# Designing a minibinder for a Burkholderiaceae helix-turn-helix protein

Our target is a helix-turn-helix domain-containing protein from Burkholderiaceae.

Target sequence: MPGISKRQTMSLEAQRKLALDALLNGPKHTYHFRALGCSHPAARVQELIRMGFPIVSSRITATDSDGFTHHGVAMYELLPDKPQRDLFSEPETIQ

Starting binder: NKIEFDDIWEMSDAFWIAMFKNNGDAEKARKKLLKQGMSRSQLRRVLRKLRRDVERGISLGDRAEELFKRYEKWYNSQ

Modelled complex:
């Protein structure tokens, strides 16, 4: 086999974009983001929260792609905002 | 109730959430993590993983790296 020894790392901006895009398609847990190439999913999600996205986290039991069950898995969900908002920034305007 | 941490990824997620939500206050973050059910050995495993990631050139993120280094400094001063 050829010697593929170099890891390819996405930029942090690309990782945040992939995470946000994934969350637009429903709740995702940490192993989903790992599979997308996010090295530190929770850190990326916290960055999105600081940018104003209304993301909540919880803990669930989930089965990974190898069939192993994990009980403390972080699950993230982008909460629905006003229907006219469908992109990135969500200023906090709720009273 | 306490979280059952099965994997390093679950532990590291909890670490980041605790550090970010406590704005880098290491003592408050550790207290939260212990209350959630993380053992001292599990927390040590997270710290070693993060140190290894930094040594391997894996970017944590500007804020995340600042928070990790803060915790590491505090931890080493205990």
């Amino acid at each position: 086999m050829p010697g593929i020894s170099k890891r390819q790392t996405m930029s942090l901006e690309a990782q945040r974009k992939l995470a946000l895009d994934a969350l637009l398609n429903g709740p995702k847990h940490t192993y989903h983001f790992r599979a997308l190439g996010c090295s530190h999913p929770a850190a990326r999600v916290q960055e999105l929260i600081r940018m104003g996205f209304p993301i909540v986290s919880s803990r669930i039991t989930a089965t990974d792609s190898d069939g192993f069950t994990h009980h403390g898995v972080a699950m993230y969900e982008l909460l629905p905002d006003k229907p006219q908002r469908d992109l990135f920034s969500e200023p906090e305007t709720i009273q | 109730n306490k979280i059952e941490f099965d994997d390093i990824w679950e532990m590291s997620d909890a670490f980041w959430i605790a550090m970010f939500k406590n704005n880098g206050d290491a003592e408050k973050a550790r207290k939260k993590l212990l209350k959630q059910g993380m053992s001292r050995s599990q927390l040590r495993r997270v710290l070693r993983k993060l140190r290894r990631d930094v040594e391997r050139g894996i970017s944590l993120g500007d804020r995340a790296e600042e928070l990790f280094k803060r915790y590491e400094k505090w931890y080493n001063s205990q």

Every structure and outcome here is a computer prediction, with no laboratory measurement behind it.

## 1. W9D

We begin with W9D, in the binder's first helix, and get a poorer predicted binder. The tryptophan lay against the target's Y31 and R34; with aspartate, no reliable binding arrangement emerges. A small carboxylate probably cannot replace that broad aromatic surface.

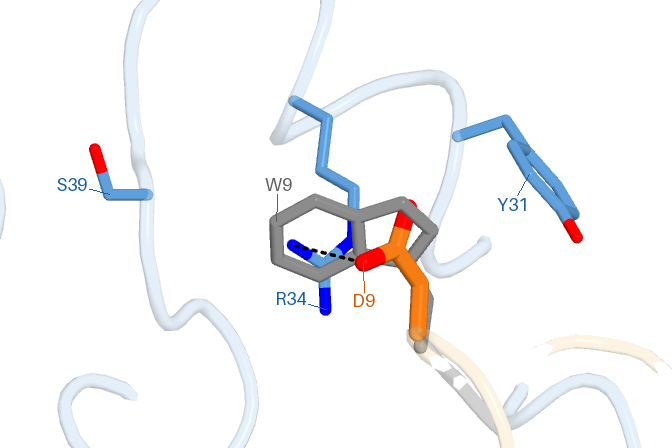
W9D beside target Y31, R34 and S39, with the old side chain gray, the new one orange and target residues blue. In every panel, a dashed line is a polar contact in that particular model; the text counts only contacts that most of the models share.

## 2. K49A

K49A, in helix 3, is predicted to stabilize the complex greatly, and it becomes our working design. The lysine only grazed target H40, alanine makes no lasting contact, and binder E10 loses its hydrogen bond to target H70. These contacts do not explain the gain.

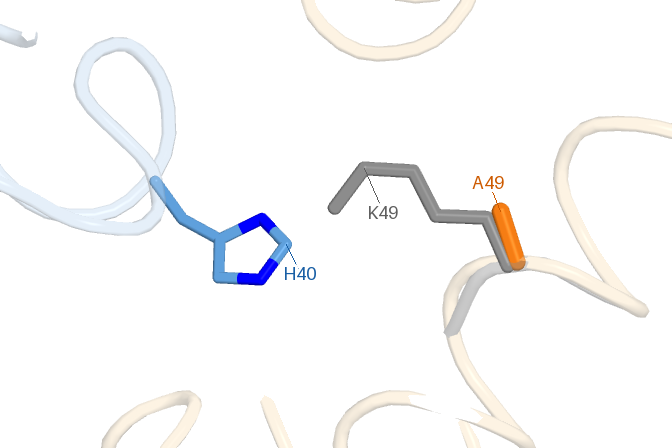
K49A near target H40.

## 3. W16Q

With W16Q in helix 1, the design is expected to be a weaker binder. Glutamine hydrogen-bonds to target H40 but gives up tryptophan's packing on target A42 and A43. Binder W9 also loses its packing on target Y31. Here, the new polar contact apparently fails to repay the lost nonpolar ones.

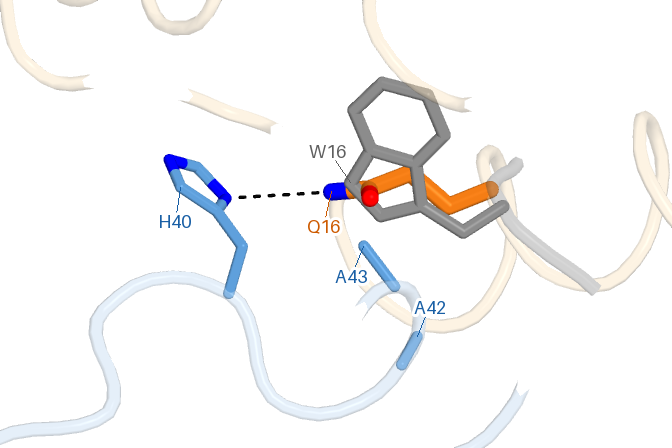
W16Q with target H40, A42 and A43.

## 4. E10V

E10V, also in helix 1, is predicted to be harmless, with no gain, so we keep the working design. Glutamate hydrogen-bonded to target Y31 and packed against it, G72 and V73. Valine holds only V73, while binder D7 picks up a hydrogen bond to Y31, which may compensate.

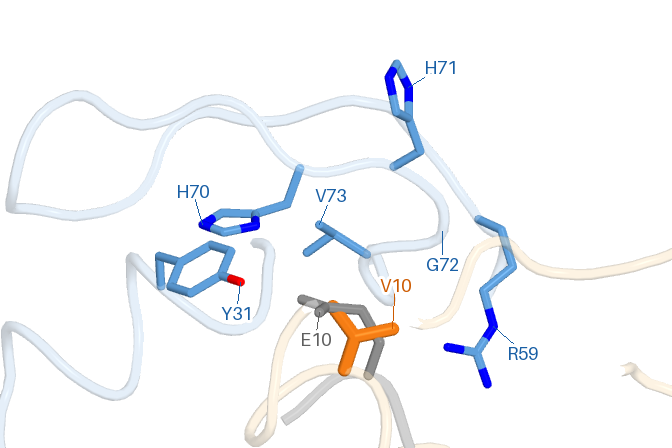
E10V among target Y31, R59, H70, H71, G72 and V73.

## 5. D7E

Next comes D7E, in the N-terminal loop, which is predicted to be harmful. Aspartate brushed target Y31 and H70, whereas glutamate rests against H70. The charge is unchanged, so the extra length may be the trouble, though the contacts show no clear penalty.

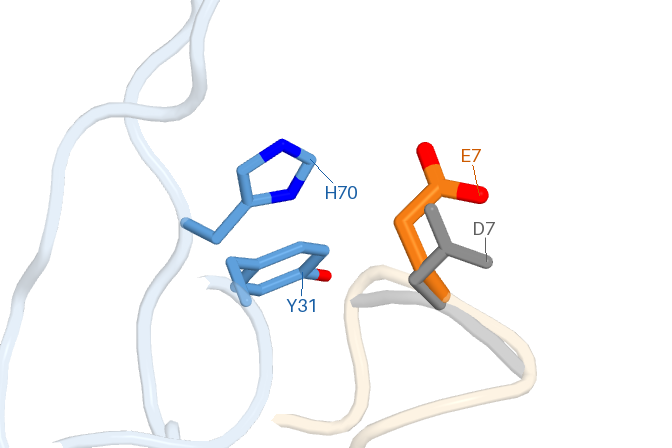
D7E beside target Y31 and H70.

## 6. E4I

In the same loop, E4I leaves predicted binding about where it was, and we set it aside. Both side chains lie against target H71. Isoleucine's backbone gains a hydrogen bond to that of target G72, while binder D6 stops packing on H71, perhaps an even trade.

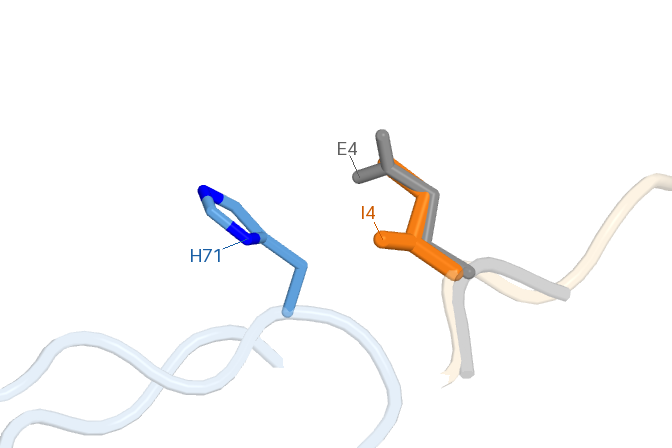
E4I against target H71.

## 7. E10S/D13E/L50D/I58V

The combination E10S/D13E/L50D/I58V is expected to be a much weaker binder. It has no dependable placement on the target. In helix 1, E10 and D13 had hydrogen-bonded to target Y31 and T30, respectively; L50 in helix 3 and I58 in the following loop made only glancing contact. Lost hydrogen bonds or a charge replacing leucine could contribute, but we cannot separate the changes.

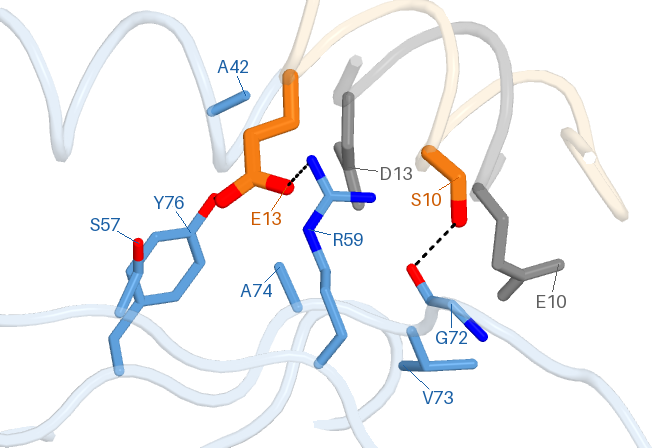
D13E and E10S with target A42, S57, R59, G72, V73, A74 and Y76.

## 8. E4D/F20V/L50N/D62N

E4D/F20V/L50N/D62N is predicted to destabilize the complex severely. Again the binder cannot be placed with confidence. F20, in helix 1, had covered target A43, Q46 and R50, a span valine is probably too small to match. That is only a suspicion, since E4 by target H71, L50 by target H40 and the noncontacting D62 in helix 4 change too.

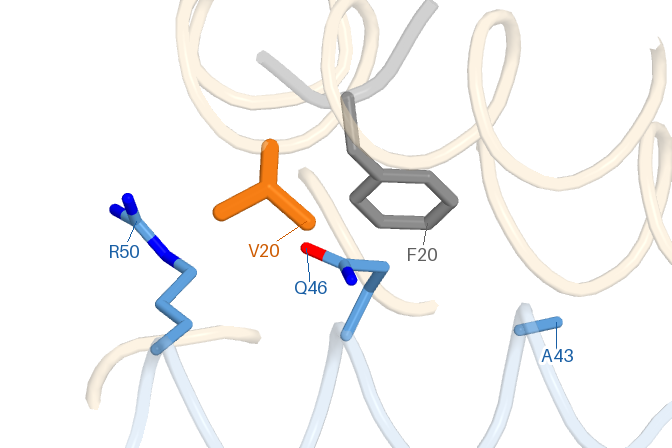
F20V facing target A43, Q46 and R50.

## 9. I3T/D13K/S59E/L60I

Now take I3T/D13K/S59E/L60I, a far poorer predicted binder. No trustworthy complex forms in the prediction. Loop residues I3, S59 and L60 had rested on target R59, L12 and H40, respectively, and D13 had bonded to target T30. Lysine reverses the charge near target R59, and glutamate brings a charge to a nonpolar contact. Either could hurt, but neither is tested alone.

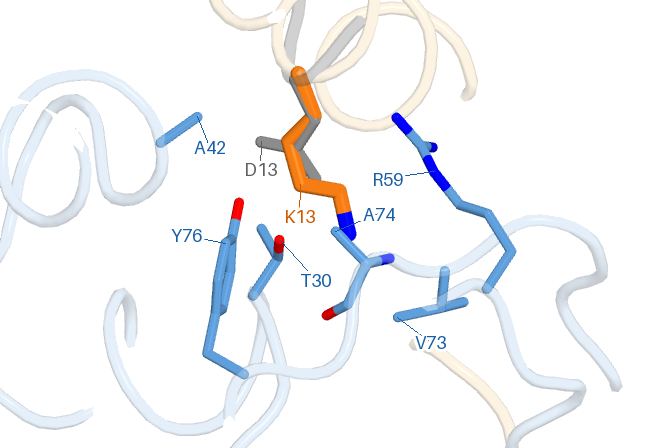
D13K, laid onto the earlier design's pose, with target T30, A42, R59, V73, A74 and Y76.

## 10. E10V/W16Q/R56N/R63E

With E10V/W16Q/R56N/R63E, we expect a much stronger binder, and all these changes enter the working design. In helix 4, R63 had sat near the target's equally positive R50; glutamate now forms a salt bridge there. V10 packs on target Y31, G72 and V73, and Q16 trades packing on the target's alanines for a hydrogen bond to H40. Position 56, in helix 3, has no lasting contact before or after.

Recall that E10V alone was neutral and W16Q alone was harmful in the predictions. Turning repulsion into attraction is therefore an appealing explanation, but R63E is never isolated, and the changes may depend on one another.

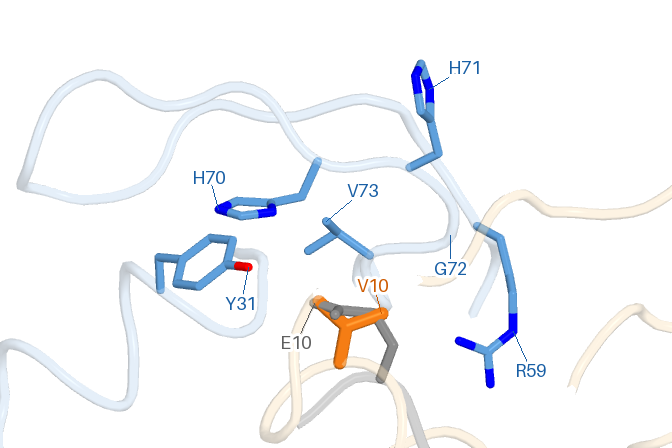
E10V with target Y31, R59, H70, H71, G72 and V73.

## 11. A14I

A14I, in helix 1, is predicted to be very harmful. Alanine hardly reached target R59, and isoleucine packs against it. Meanwhile, binder V10 loses target G72, and binder D7 approaches the like-charged target D64. The added bulk seems to push the interface out of its preferred fit.

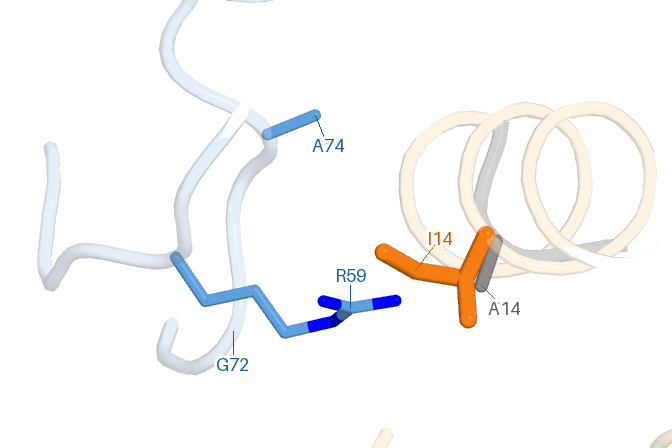
A14I near target R59, G72 and A74.

## 12. D7R

Returning to the N-terminal loop, D7R gives a poorer predicted binder. In the working design, aspartate hydrogen-bonds to target Y31 and packs on Y31 and H70. Arginine merely skims them and target F68, and binder D6 loses its bond to H70. Since glutamate also fared worse, this position seems to prefer a short side chain.

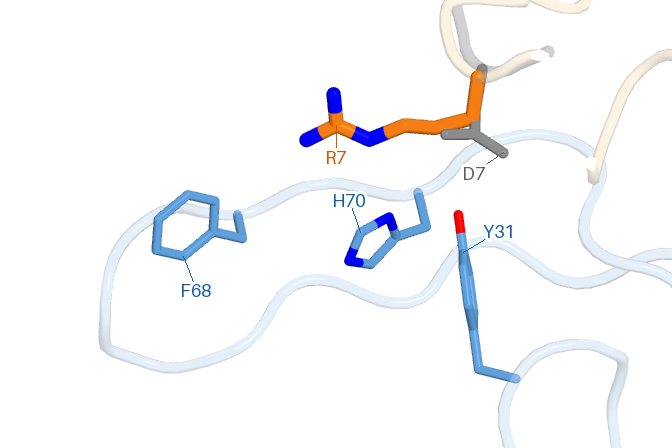
D7R with target Y31, F68 and H70.

## 13. F5L/I17V/Q36H/I58V

F5L/I17V/Q36H/I58V is predicted to destabilize the complex sharply. Shortening the isoleucines loosens I17's hold on target A42 and Y76, and I58's on target Q8. Position 5, in the N-terminal loop, loses its light touch on target H71 and G72, while position 36, in helix 2, still makes no steady contact. Thinner packing may be the collective cost, despite new hydrogen bonds from binder D13.

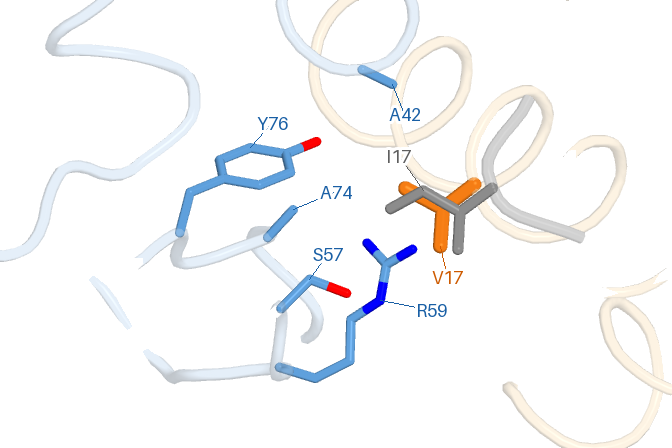
I17V with target A42, S57, R59, A74 and Y76.

## 14. I3M

For I3M, near the N-terminus, the prediction is a weaker binder. Isoleucine nestled against target R59, H71 and G72; methionine only brushes R59 and G72. Both are hydrophobic, so isoleucine's compact, branched shape probably matters.

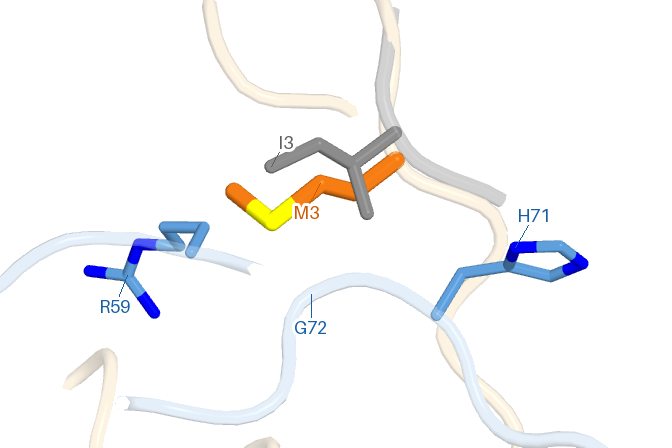
I3M beside target R59, H71 and G72.

## 15. S12T/Q16S/I17Y/L50T

S12T/Q16S/I17Y/L50T is expected to be a weaker binder. In helix 1, serine at 16 loses the bond to target H40, and tyrosine at 17 exchanges packing on target A42 and Y76 for a hydrogen bond to target S57. Position 12 still grazes H40, while position 50 no longer does. Binder D13 leaves target T30 and A42 to bond with R59 and Y76. These new polar contacts apparently do not cover the losses, though no single change can be blamed.

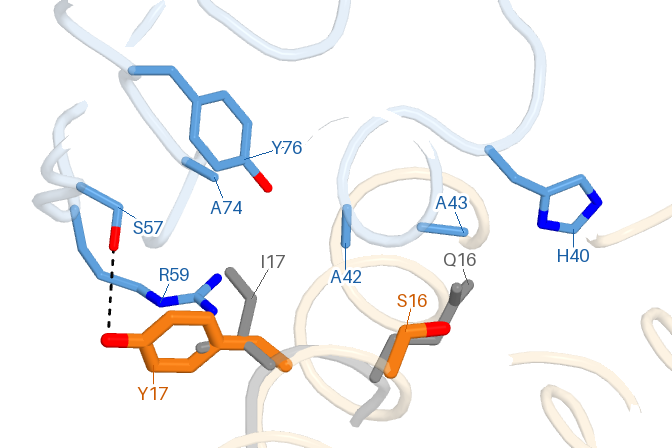
I17Y and Q16S with target H40, A42, A43, S57, R59, A74 and Y76.

## 16. L60I

L60I, in the loop before helix 4, is predicted to be harmless but no better, so leucine stays. Both residues pack on target H40 and hydrogen-bond through their backbone to target R44. That bond needs no particular side chain, which may explain the tolerance.

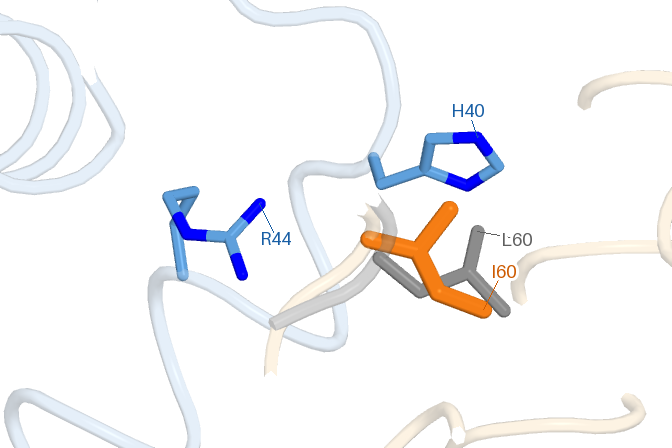
L60I with target H40 and R44.

## What this target wants

The best design is design 10, which carries E10V/W16Q/K49A/R56N/R63E. It has a confidently modelled interface and is a far better predicted binder than the start.

Final binder: NKIEFDDIWVMSDAFQIAMFKNNGDAEKARKKLLKQGMSRSQLRRVLRALRRDVENGISLGDEAEELFKRYEKWYNSQ

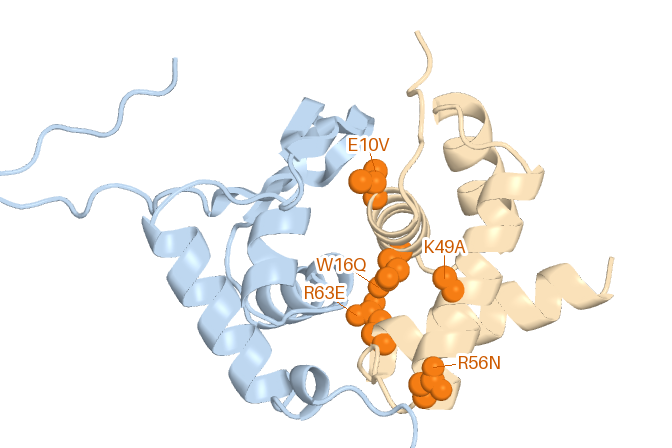
The whole final complex, target pale blue and binder pale orange, with side chains that differ from the start as orange spheres.

Along binder helix 1, the predictions favor tryptophan at 9 against target R34 and a small residue at 14 beside target R59. Valine or glutamate serves at 10. The best design also keeps D13 bonded to target T30, I17 on target A42 and Y76, and F20 over target A42, A43 and Q46, although these were changed only in groups. Glutamine at 16, bonded to target H40, is favored only alongside its companion changes.

In the N-terminal loop, the predictions favor branched isoleucine at 3 against target R59, H71 and G72, and a short aspartate at 7 beside target Y31. Further along, they favor alanine over lysine at 49, accept leucine or isoleucine at 60, and suggest an acidic residue at 63 opposite target R50. Binder D53 bonds to target H40 in both the starting and final designs, but is untested.

The predictions argue against aspartate at 9, bulk at 14, longer side chains at 7 and methionine at 3. More tentatively, they discourage trimming the hydrophobic residues at 17, 20 and 58.